# Editing a nanobody against a SUEL-type lectin domain

The target is a SUEL-type lectin domain-containing protein from Cyprinoidei.

Target sequence: MLVQKLSWIILLLFLCQHGIEAHVICEGNAGVLSCGSPRTIRVIKANYGRTNRRTCANGVPYSQILNTRCGITVTNIVYDRCNRKQTCVVPASNSLFGDPCVGTYKYLDVTYACLR

Starting nanobody, numbered sequentially rather than by an antibody scheme: ELQLVESGGGLVQAGGSLTVSCAASGFTFSSYHMGWSRQAPGKERELVAGITKSGGLYYADTVKGRFTISRDNAKNTLYLQMNSLKPEDTAMYYCARADTSGDGGNQFNYWGQGTQVTVSG

Predicted complex (target, then binder):
């Protein structure tokens, strides 16, 4: 118990040093994934769609936030684009990812780490 | 007070060249990722070029090879050199800044008032 708790604490401290980032980029904007030198990006997961009505909702017509069962996994696309780079620009757009739900205002939700 | 003031837009013939500029104030310019977005009537806003605080470059496929983004941190000025202009490049061009400074800047969501570029022919 105590040894396993110490192992989890050490793992969490290691992850904090490498910087786990969860970022939301609203449709129509371009996101910037960035690591301080000499660290580089490791994409963990990415989804493009809408899974709640609160995210990227300011100023959006209500009809465009109703569908919250909207999403595609785009991890491979963002990974291929950004992995091992120090900085990577990713547009949150239907042209890059496809449109999983026409008429819904979407967002890109990216989780990545910065590794030595 | 954060200000992004675009200038240099105008009417140009197809195949021509134009440089637009953005004068920035009210923040530490050198610490922010910067970019250029454009919007034509009835179209979605599109980021056409980006430059990170460390000089990394991004170009949309629609402008790659024709447009060049640059920054002058001493003058707090962002530039977009546009060559081989096409009628499809007609749009309002906006200077864009990242939401926060440094490595924390995650998206371009602050814009100026824009400068109009019109390509005829």
């Amino acid at each position: 118990m105590l040894v396993q708790k110490l192992s989890w604490i050490i793992l969490l401290l290691f992850l904090c040093q490498h910087g786990i980032e969860a970022h939301v980029i609203c449709e129509g904007n371009a996101g910037v994934l960035s690591c301080g030198s000499p660290r580089t990006i490791r994409v963990i997961k990415a989804n493009y769609g809408r899974t709640n009505r609160r995210t990227c909702a300011n100023g959006v017509p209500y009809s465009q936030i109703l569908n919250t069962r909207c999403g595609i996994t785009v991890t491979n696309i963002v990974y291929d684009r950004c992995n091992r780079k120090q900085t990577c620009v990713v547009p949150a757009s239907n042209s890059l990812f496809g449109d999983p739900c026409v008429g819904t205002y979407k967002y890109l939700d990216v989780t990545y780490a910065c590794l030595r | 007070e954060l200000q992004l003031v675009e200038s240099g837009g105008g009417l140009v013939q197809a195949g021509g060249s134009l440089t637009v500029s953005c004068a920035a104030s009210g923040f530490t310019f050198s610490s922010y990722h910067m970019g250029w977005s454009r919007q034509a009537p009835g179209k979605e806003r599109e980021l056409v070029a980006g430059i990170t605080k460390s000089g990394g470059l991004y170009y949309a496929d629609t402008v790659k090879g024709r447009f060049t983004i640059s920054r002058d941190n001493a003058k707090n000025t962002l530039y977009l050199q546009m060559n081989s202009l096409k009628p499809e490049d007609t749009a309002m061009y906006y200077c864009a800044r990242a939401d926060t400074s440094g490595d924390g800047g995650n998206q371009f969501n602050y814009w100026g008032q824009g400068t109009q570029v019109t390509v005829s022919g």

All structures here are predicted, and every outcome is computed by comparing their interfaces rather than measured.

## Step 1: D103I and N106H

Two polar CDR3 residues become isoleucine and histidine. The starting design has no reliable placement on the target, so their original contacts are unknown. The variant underperforms in silico. It cannot be placed reliably either, and the starting design remains the baseline.

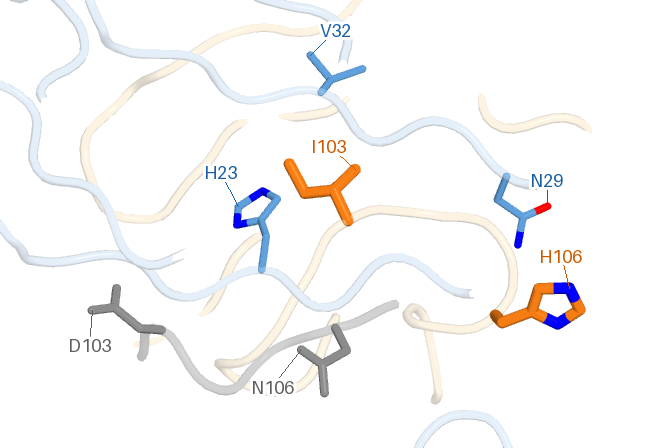
N106H and D103I near target H23, N29 and V32, with the old binder overlaid on the new pose, old side chains in gray, new ones in orange and target residues in blue. Dashes in these pictures mark polar contacts in a single prediction; the text goes by what most predictions agree on, which may be fewer bonds.

## Step 2: T52Y and F108R

CDR2 gains an aromatic ring, while CDR3 trades one for a positive charge. Neither original residue has known contacts. Predicted affinity decreases, and the binding geometry stays too uncertain to say why.

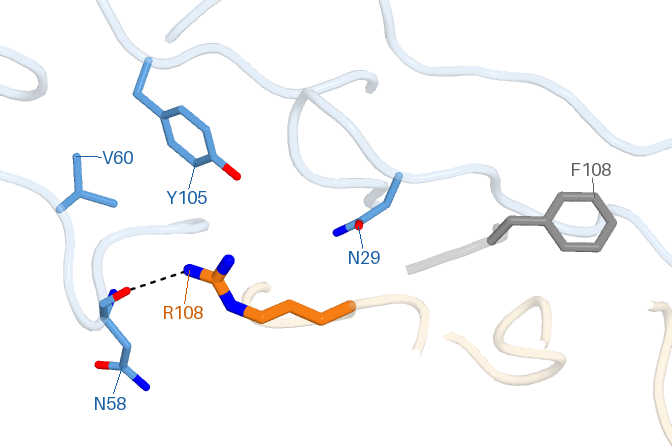
F108R near target N29, N58, V60 and Y105, with the old binder overlaid on the new pose.

## Step 3: Y58R and N109H

Arginine replaces a CDR2 tyrosine and histidine replaces a CDR3 asparagine, again at positions with no established partners. The pair is computed to be unfavorable. No dependable pose emerges to explain the loss.

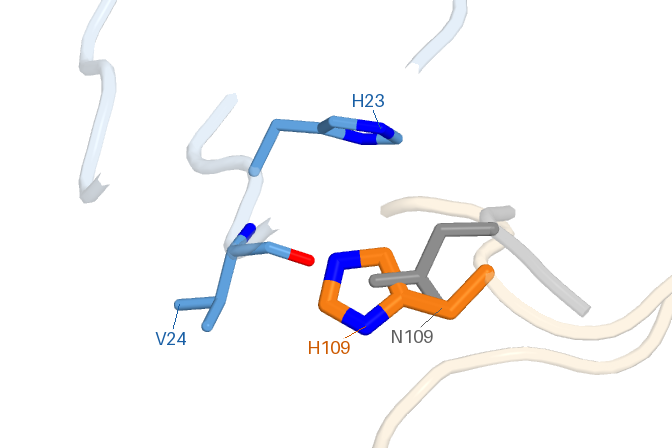
N109H near target H23 and V24, with the old binder superposed on the new pose.

## Step 4: H33A

This single replacement trims a CDR1 histidine, whose contacts are unknown, to a methyl group. By the model, the variant is less likely to bind. Histidine is preferred to alanine here, but with the complex still unsettled its role is unclear.

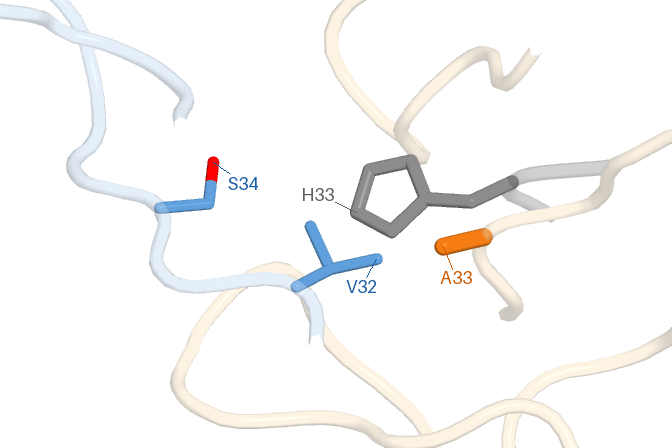
H33A with target V32 and S34.

## Step 5: Y58A and F108I

Aromatic residues in CDR2 and CDR3, neither with an assigned contact, give way to smaller aliphatic ones. The design underperforms the baseline in silico. Its position on the target remains uncertain, so no lost interaction can be identified.

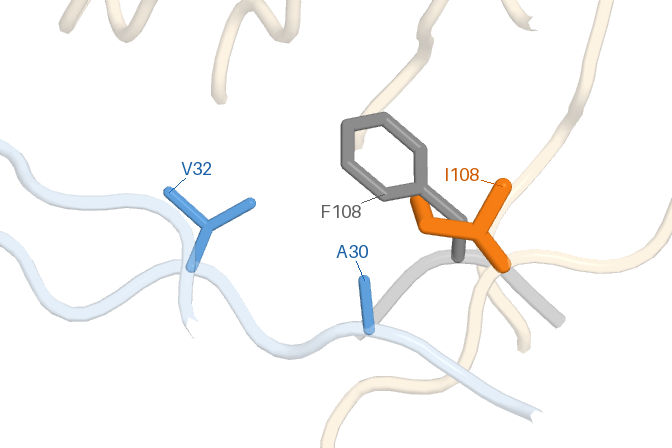
F108I with target A30 and V32.

## Step 6: D103L and N109Q

In CDR3, whose contacts are still undefined, an acid becomes hydrophobic and an amide side chain grows by one carbon. These replacements are predicted to destabilize the complex. There is again no trustworthy geometry to interpret.

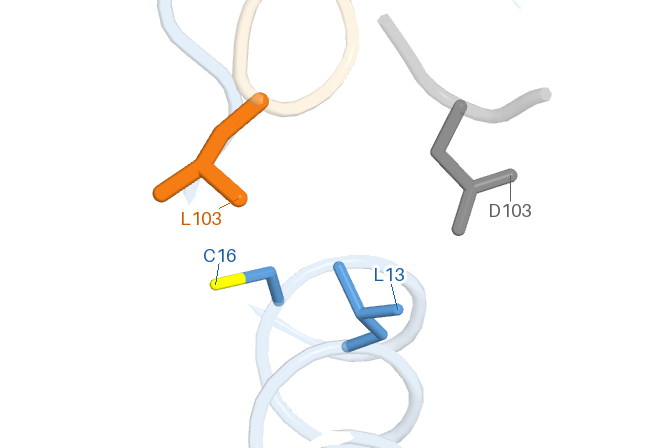
D103L near target L13 and C16, with the old binder overlaid on the new pose.

## Step 7: N109A

The CDR3 asparagine, with no known partner, is shortened to alanine. Predicted affinity increases, and N109A enters the baseline.

The nanobody now takes a defined position, with CDR3 lying along a target strand that includes A30 and V32. Binder A109 itself only grazes target N29, so the benefit is probably indirect. A small side chain may let the loop settle against the strand, which would fit the lack of a clear pose with the larger asparagine, histidine and glutamine.

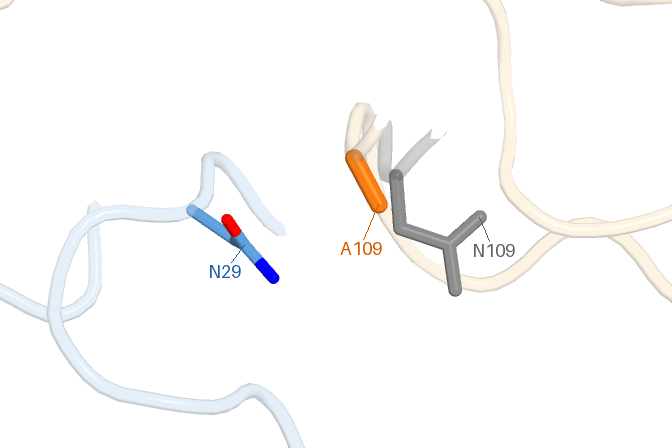
N109A with target N29.

## Step 8: Q107V and F108Y

Both replacements fall in CDR3. Q107 hydrogen-bonds to target N29 and to the backbone of target V24 and C26, and rests against target I25 and N29. F108 pairs its backbone with that of target A30 and leans on target V32.

Predicted affinity decreases sharply, and the baseline stands. The variant loses its defined pose. Valine cannot make glutamine's side-chain hydrogen bonds, which is a plausible cause, although this step does not separate the two replacements.

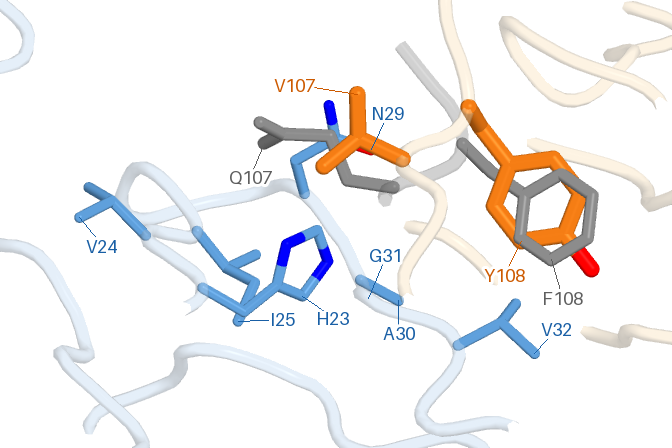
Q107V and F108Y with target H23, V24, I25, N29, A30, G31 and V32.

## Step 9: G105S and N106A

In CDR3, G105 brushes target V32, while N106 lies against target H23 and shares a backbone hydrogen bond with V32. The variant outperforms the baseline in silico, and both replacements carry forward.

S105 takes up contact with target H23 and hydrogen-bonds to target Y112. A106 keeps the V32 bond and adds one from its backbone to H23. Elsewhere, the backbone of binder D103 bonds to target S34, binder F108 meets target A30, and framework W111 meets target N29. The loop seems to seat more closely, though neither replacement can be credited alone.

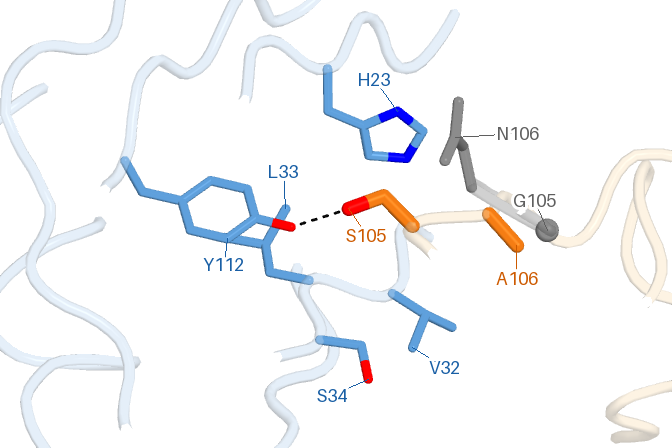
N106A and G105S with target H23, V32, L33, S34 and Y112.

## Step 10: S105K and F108L

A long, charged lysine replaces the serine that touches target H23 and Y112, and leucine replaces the ring lying on target A30 and V32. The combination is computed to be strongly unfavorable and is dropped. The nanobody can no longer be placed with confidence. Lysine may crowd a site suited to small residues, and leucine may cover the strand less well than a flat ring.

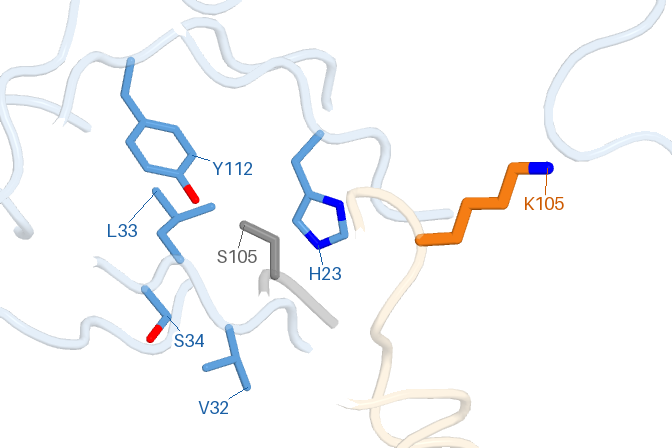
S105K near target H23, V32, L33, S34 and Y112, with the variant overlaid on the earlier pose.

## Step 11: Y58R and F108N

Y58 in CDR2 rests on target V89, and F108 covers target A30 and V32. With both replaced, the design is far less likely to bind, by the model. No reliable pose survives. All three target partners are nonpolar, so a charge and a small amide are probably poor substitutes for the rings, though their separate costs are unknown.

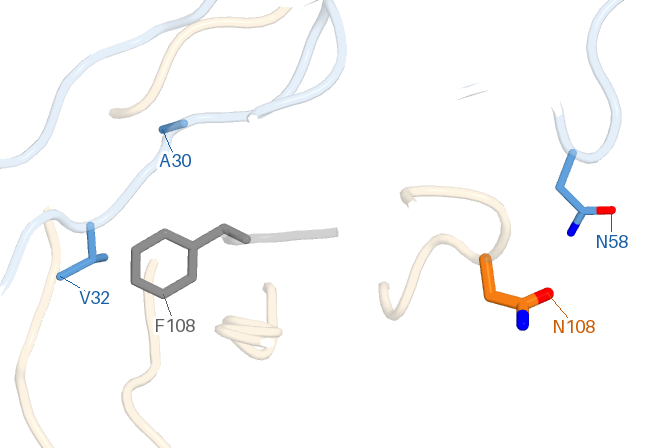
F108N near target A30, V32 and N58, with the variant superposed on the earlier pose.

## Step 12: Y58A and G104S

This step removes the ring touching target V89 and adds a side chain to a CDR3 glycine that skims target S34. Predicted affinity decreases.

A58 contacts target T87, C88 and V89, and framework L47 also reaches V89, but S104 finds no consistent partner. Binder S105 gains a bond to the target V32 backbone. Meanwhile, framework E44 loses its bonds to target N94 and S95, and binder K64 approaches the like-charged target K85. The nanobody may shift to fill the space the ring leaves, at a cost that outweighs the new contacts.

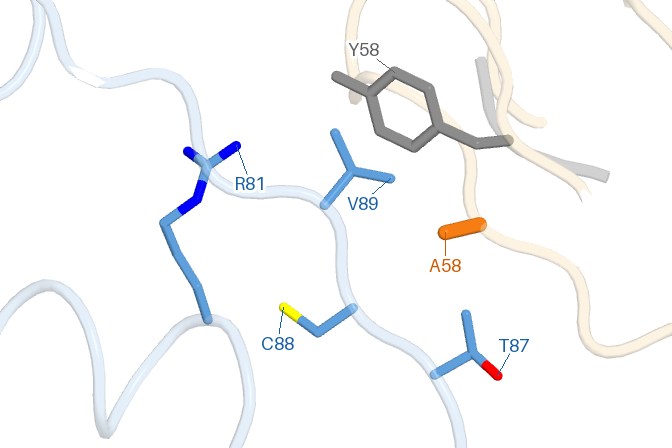
Y58A with target R81, T87, C88 and V89.

## Step 13: S105G and F108Y

S105, which touches target H23 and bonds to target Y112, reverts to glycine. F108, on target A30 and V32, gains a hydroxyl. The pair is predicted to stabilize the complex and joins the baseline.

Y108 preserves the packing and the backbone bond to A30. G105 makes only glancing contacts with target H23, V32, L33, S34 and Y112, and framework E44 lets go of target N94 and S95. These contacts do not explain the gain. The result does suggest that Q107V was the main liability in step 8.

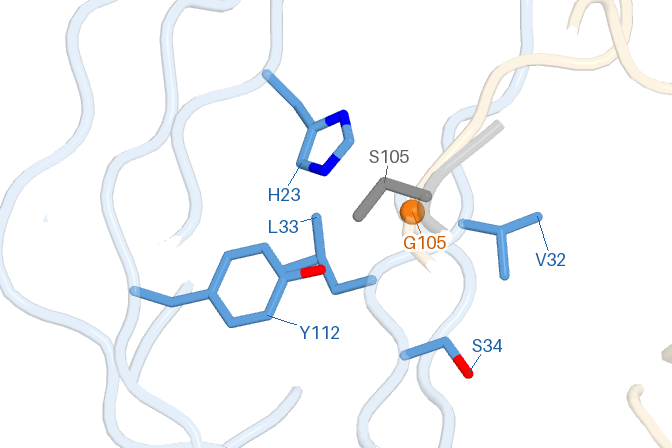
S105G with target H23, V32, L33, S34 and Y112.

## Step 14: A106Y and Y108F

A106, paired backbone to backbone with target V32, becomes a bulky tyrosine, and Y108 on target A30 and V32 loses its hydroxyl. In silico, the variant underperforms by a wide margin.

Both positions keep their backbone bonds, F108 keeps the packing, and Y106 adds contact with V32. Binder D103, however, leaves target S34 for target H23 and the V24 backbone. That rearrangement or the missing hydroxyl could be costly, but the contacts give no clear account of so large a drop.

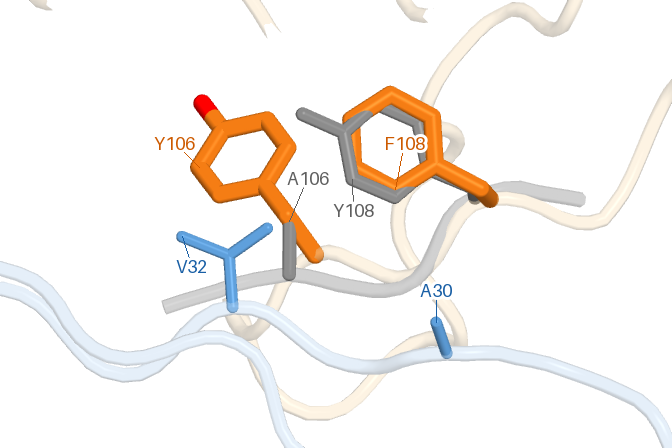
Y108F and A106Y with target A30 and V32.

## Step 15: Y58V and D103L

Branched hydrophobic residues replace Y58, which sits on target V89, and D103, whose backbone bonds to target S34. The change is predicted to destabilize the complex severely, and the pose becomes uncertain. Arginine, alanine and valine at position 58 have all appeared only in losing designs. This suggests that the tyrosine matters, although each came with a second replacement.

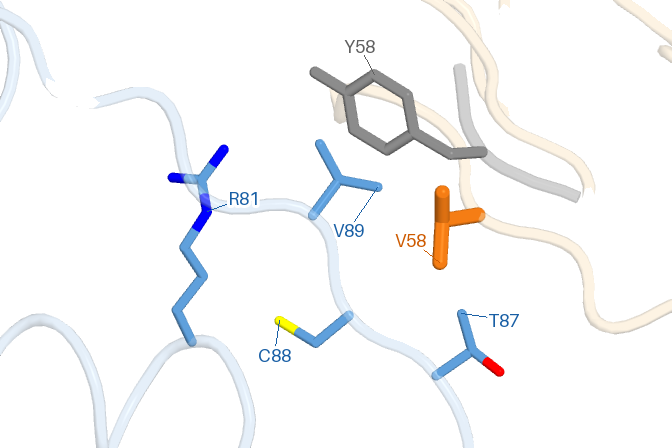
Y58V with target R81, T87, C88 and V89.

## Step 16: G104A and G105A

Two CDR3 glycines each gain a methyl group. G104 grazes target S34, and G105 lightly touches target H23, V32, L33, S34 and Y112. Predicted affinity is essentially unchanged, so the baseline keeps its glycines. A104 still only brushes S34, while A105 settles against H23. This stretch appears to accommodate small side chains without a net benefit.

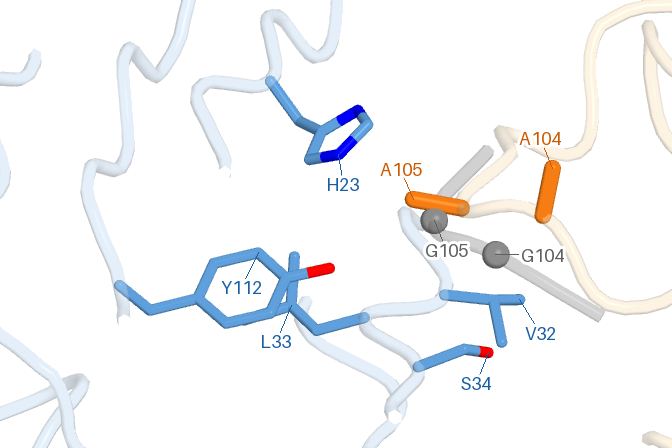
G105A and G104A with target H23, V32, L33, S34 and Y112.

## Step 17: T52V and Y108H

T52 in CDR2, in marginal contact with target T87, swaps its hydroxyl for a methyl. Y108, lying over target A30 and V32, becomes histidine. The model makes this variant much less likely to bind and gives it no settled position. A smaller, more polar ring may suit position 108 poorly, though T52V could also disturb CDR2.

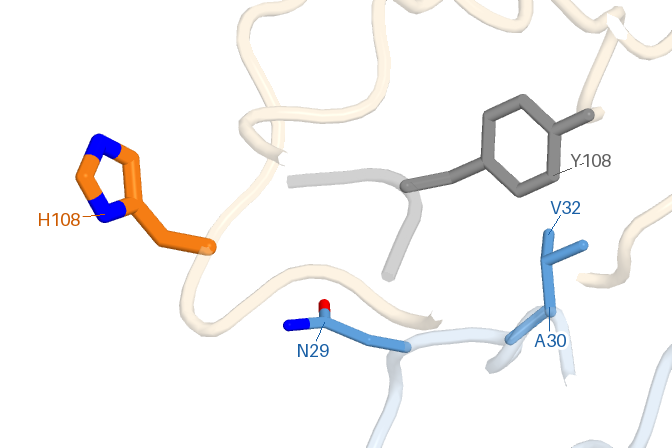
Y108H near target N29, A30 and V32, with the variant overlaid on the earlier pose.

## Step 18: D103G and A106Y

D103, bonded through its backbone to target S34, loses its side chain, while A106, paired with the target V32 backbone, becomes tyrosine. Together they are computed to be favorable, and the variant becomes the baseline.

G103 has no lasting target contact. Y106 keeps the V32 bond, lies against that valine and bonds through its backbone to target H23. Framework E44 regains its bonds to target N94 and S95, while binder Y108 loses its packing against target A30 and V32. A106Y was also part of the heavy loss in step 14, so its companions matter. Glycine at 103 may give the loop freedom to fit the new ring, or retaining Y108 may make the difference.

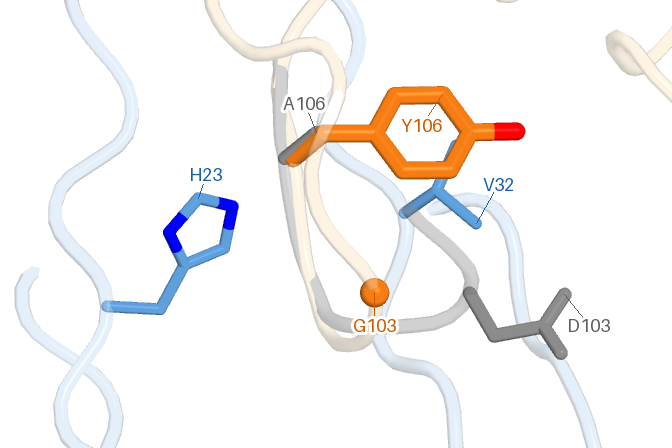
A106Y and D103G with target H23 and V32.

## Step 19: Y106E and Y108F

Glutamate replaces the tyrosine that engages target H23 and V32, and phenylalanine replaces the one paired with the target A30 backbone. Predicted affinity decreases, and neither replacement is kept.

E106 retains the V32 contacts but lacks the H23 bond. F108 lies on A30 and V32, and binder H33 also reaches V32. In the framework, W111 leaves target N29, and E44 touches target N94 but sits near the like-charged target E27. That repulsion, an acid beside a nonpolar valine and the lost hydroxyl at 108 could each contribute.

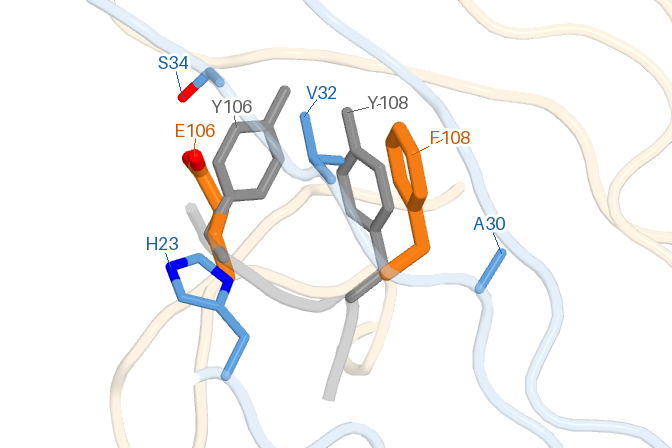
Y106E and Y108F with target H23, A30, V32 and S34.

## The final design and what the predictions favor

The best design comes from step 18. It differs from the start by D103G, N106Y, F108Y and N109A, far outperforms it in silico and has a confidently predicted interface.

Final sequence: ELQLVESGGGLVQAGGSLTVSCAASGFTFSSYHMGWSRQAPGKERELVAGITKSGGLYYADTVKGRFTISRDNAKNTLYLQMNSLKPEDTAMYYCARADTSGGGGYQYAYWGQGTQVTVSG

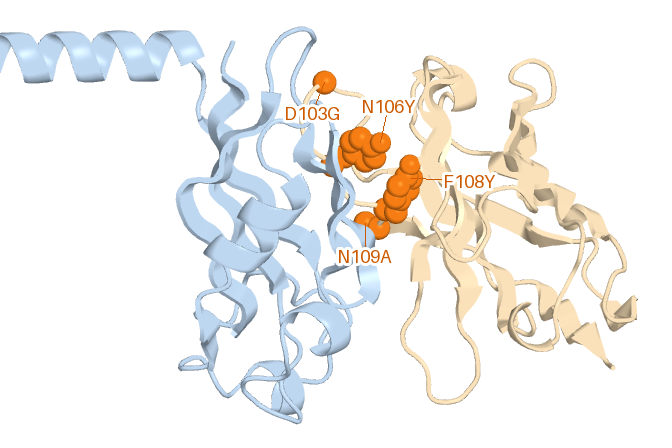
The whole final complex, with the target in pale blue, the binder in pale orange and side chains that differ from the start as orange spheres.

The predictions favor a CDR3 that runs alongside a target strand, pairing the backbones of binder 106 and 108 with target V32 and A30. Between them, glutamine at 107 supplies hydrogen bonds to target V24, C26 and N29 and rests on target I25. Alanine at 109 is the only gain traced to a single replacement, and it probably works by making room.

At binder 108, phenylalanine and tyrosine are the only tested residues compatible with a defined pose. Tyrosine appears preferable, although the contacts do not show why. Position 106 accepts alanine, or tyrosine against target V32 when G103 and Y108 accompany it. Positions 104 and 105 are best kept small, with glycines and alanines faring about equally.

Outside CDR3, the favored design keeps an aromatic Y58 on target V89. Its framework contributes hydrophobic L47 against target A30 and the W111 ring against target N29, along with hydrogen bonds from R45 to target G28 and from E44 to target N94 and S95. These framework positions were never varied, so their preferences are untested.

The predictions argue against removing the amide at 107, the ring at 58 or the histidine at 33. They also disfavor lysine at 105, glutamate at 106, aliphatic, charged or smaller polar residues at 108, and shifts that bring like charges together. Most of these warnings rest on paired replacements, so they apply most firmly to the combinations tried.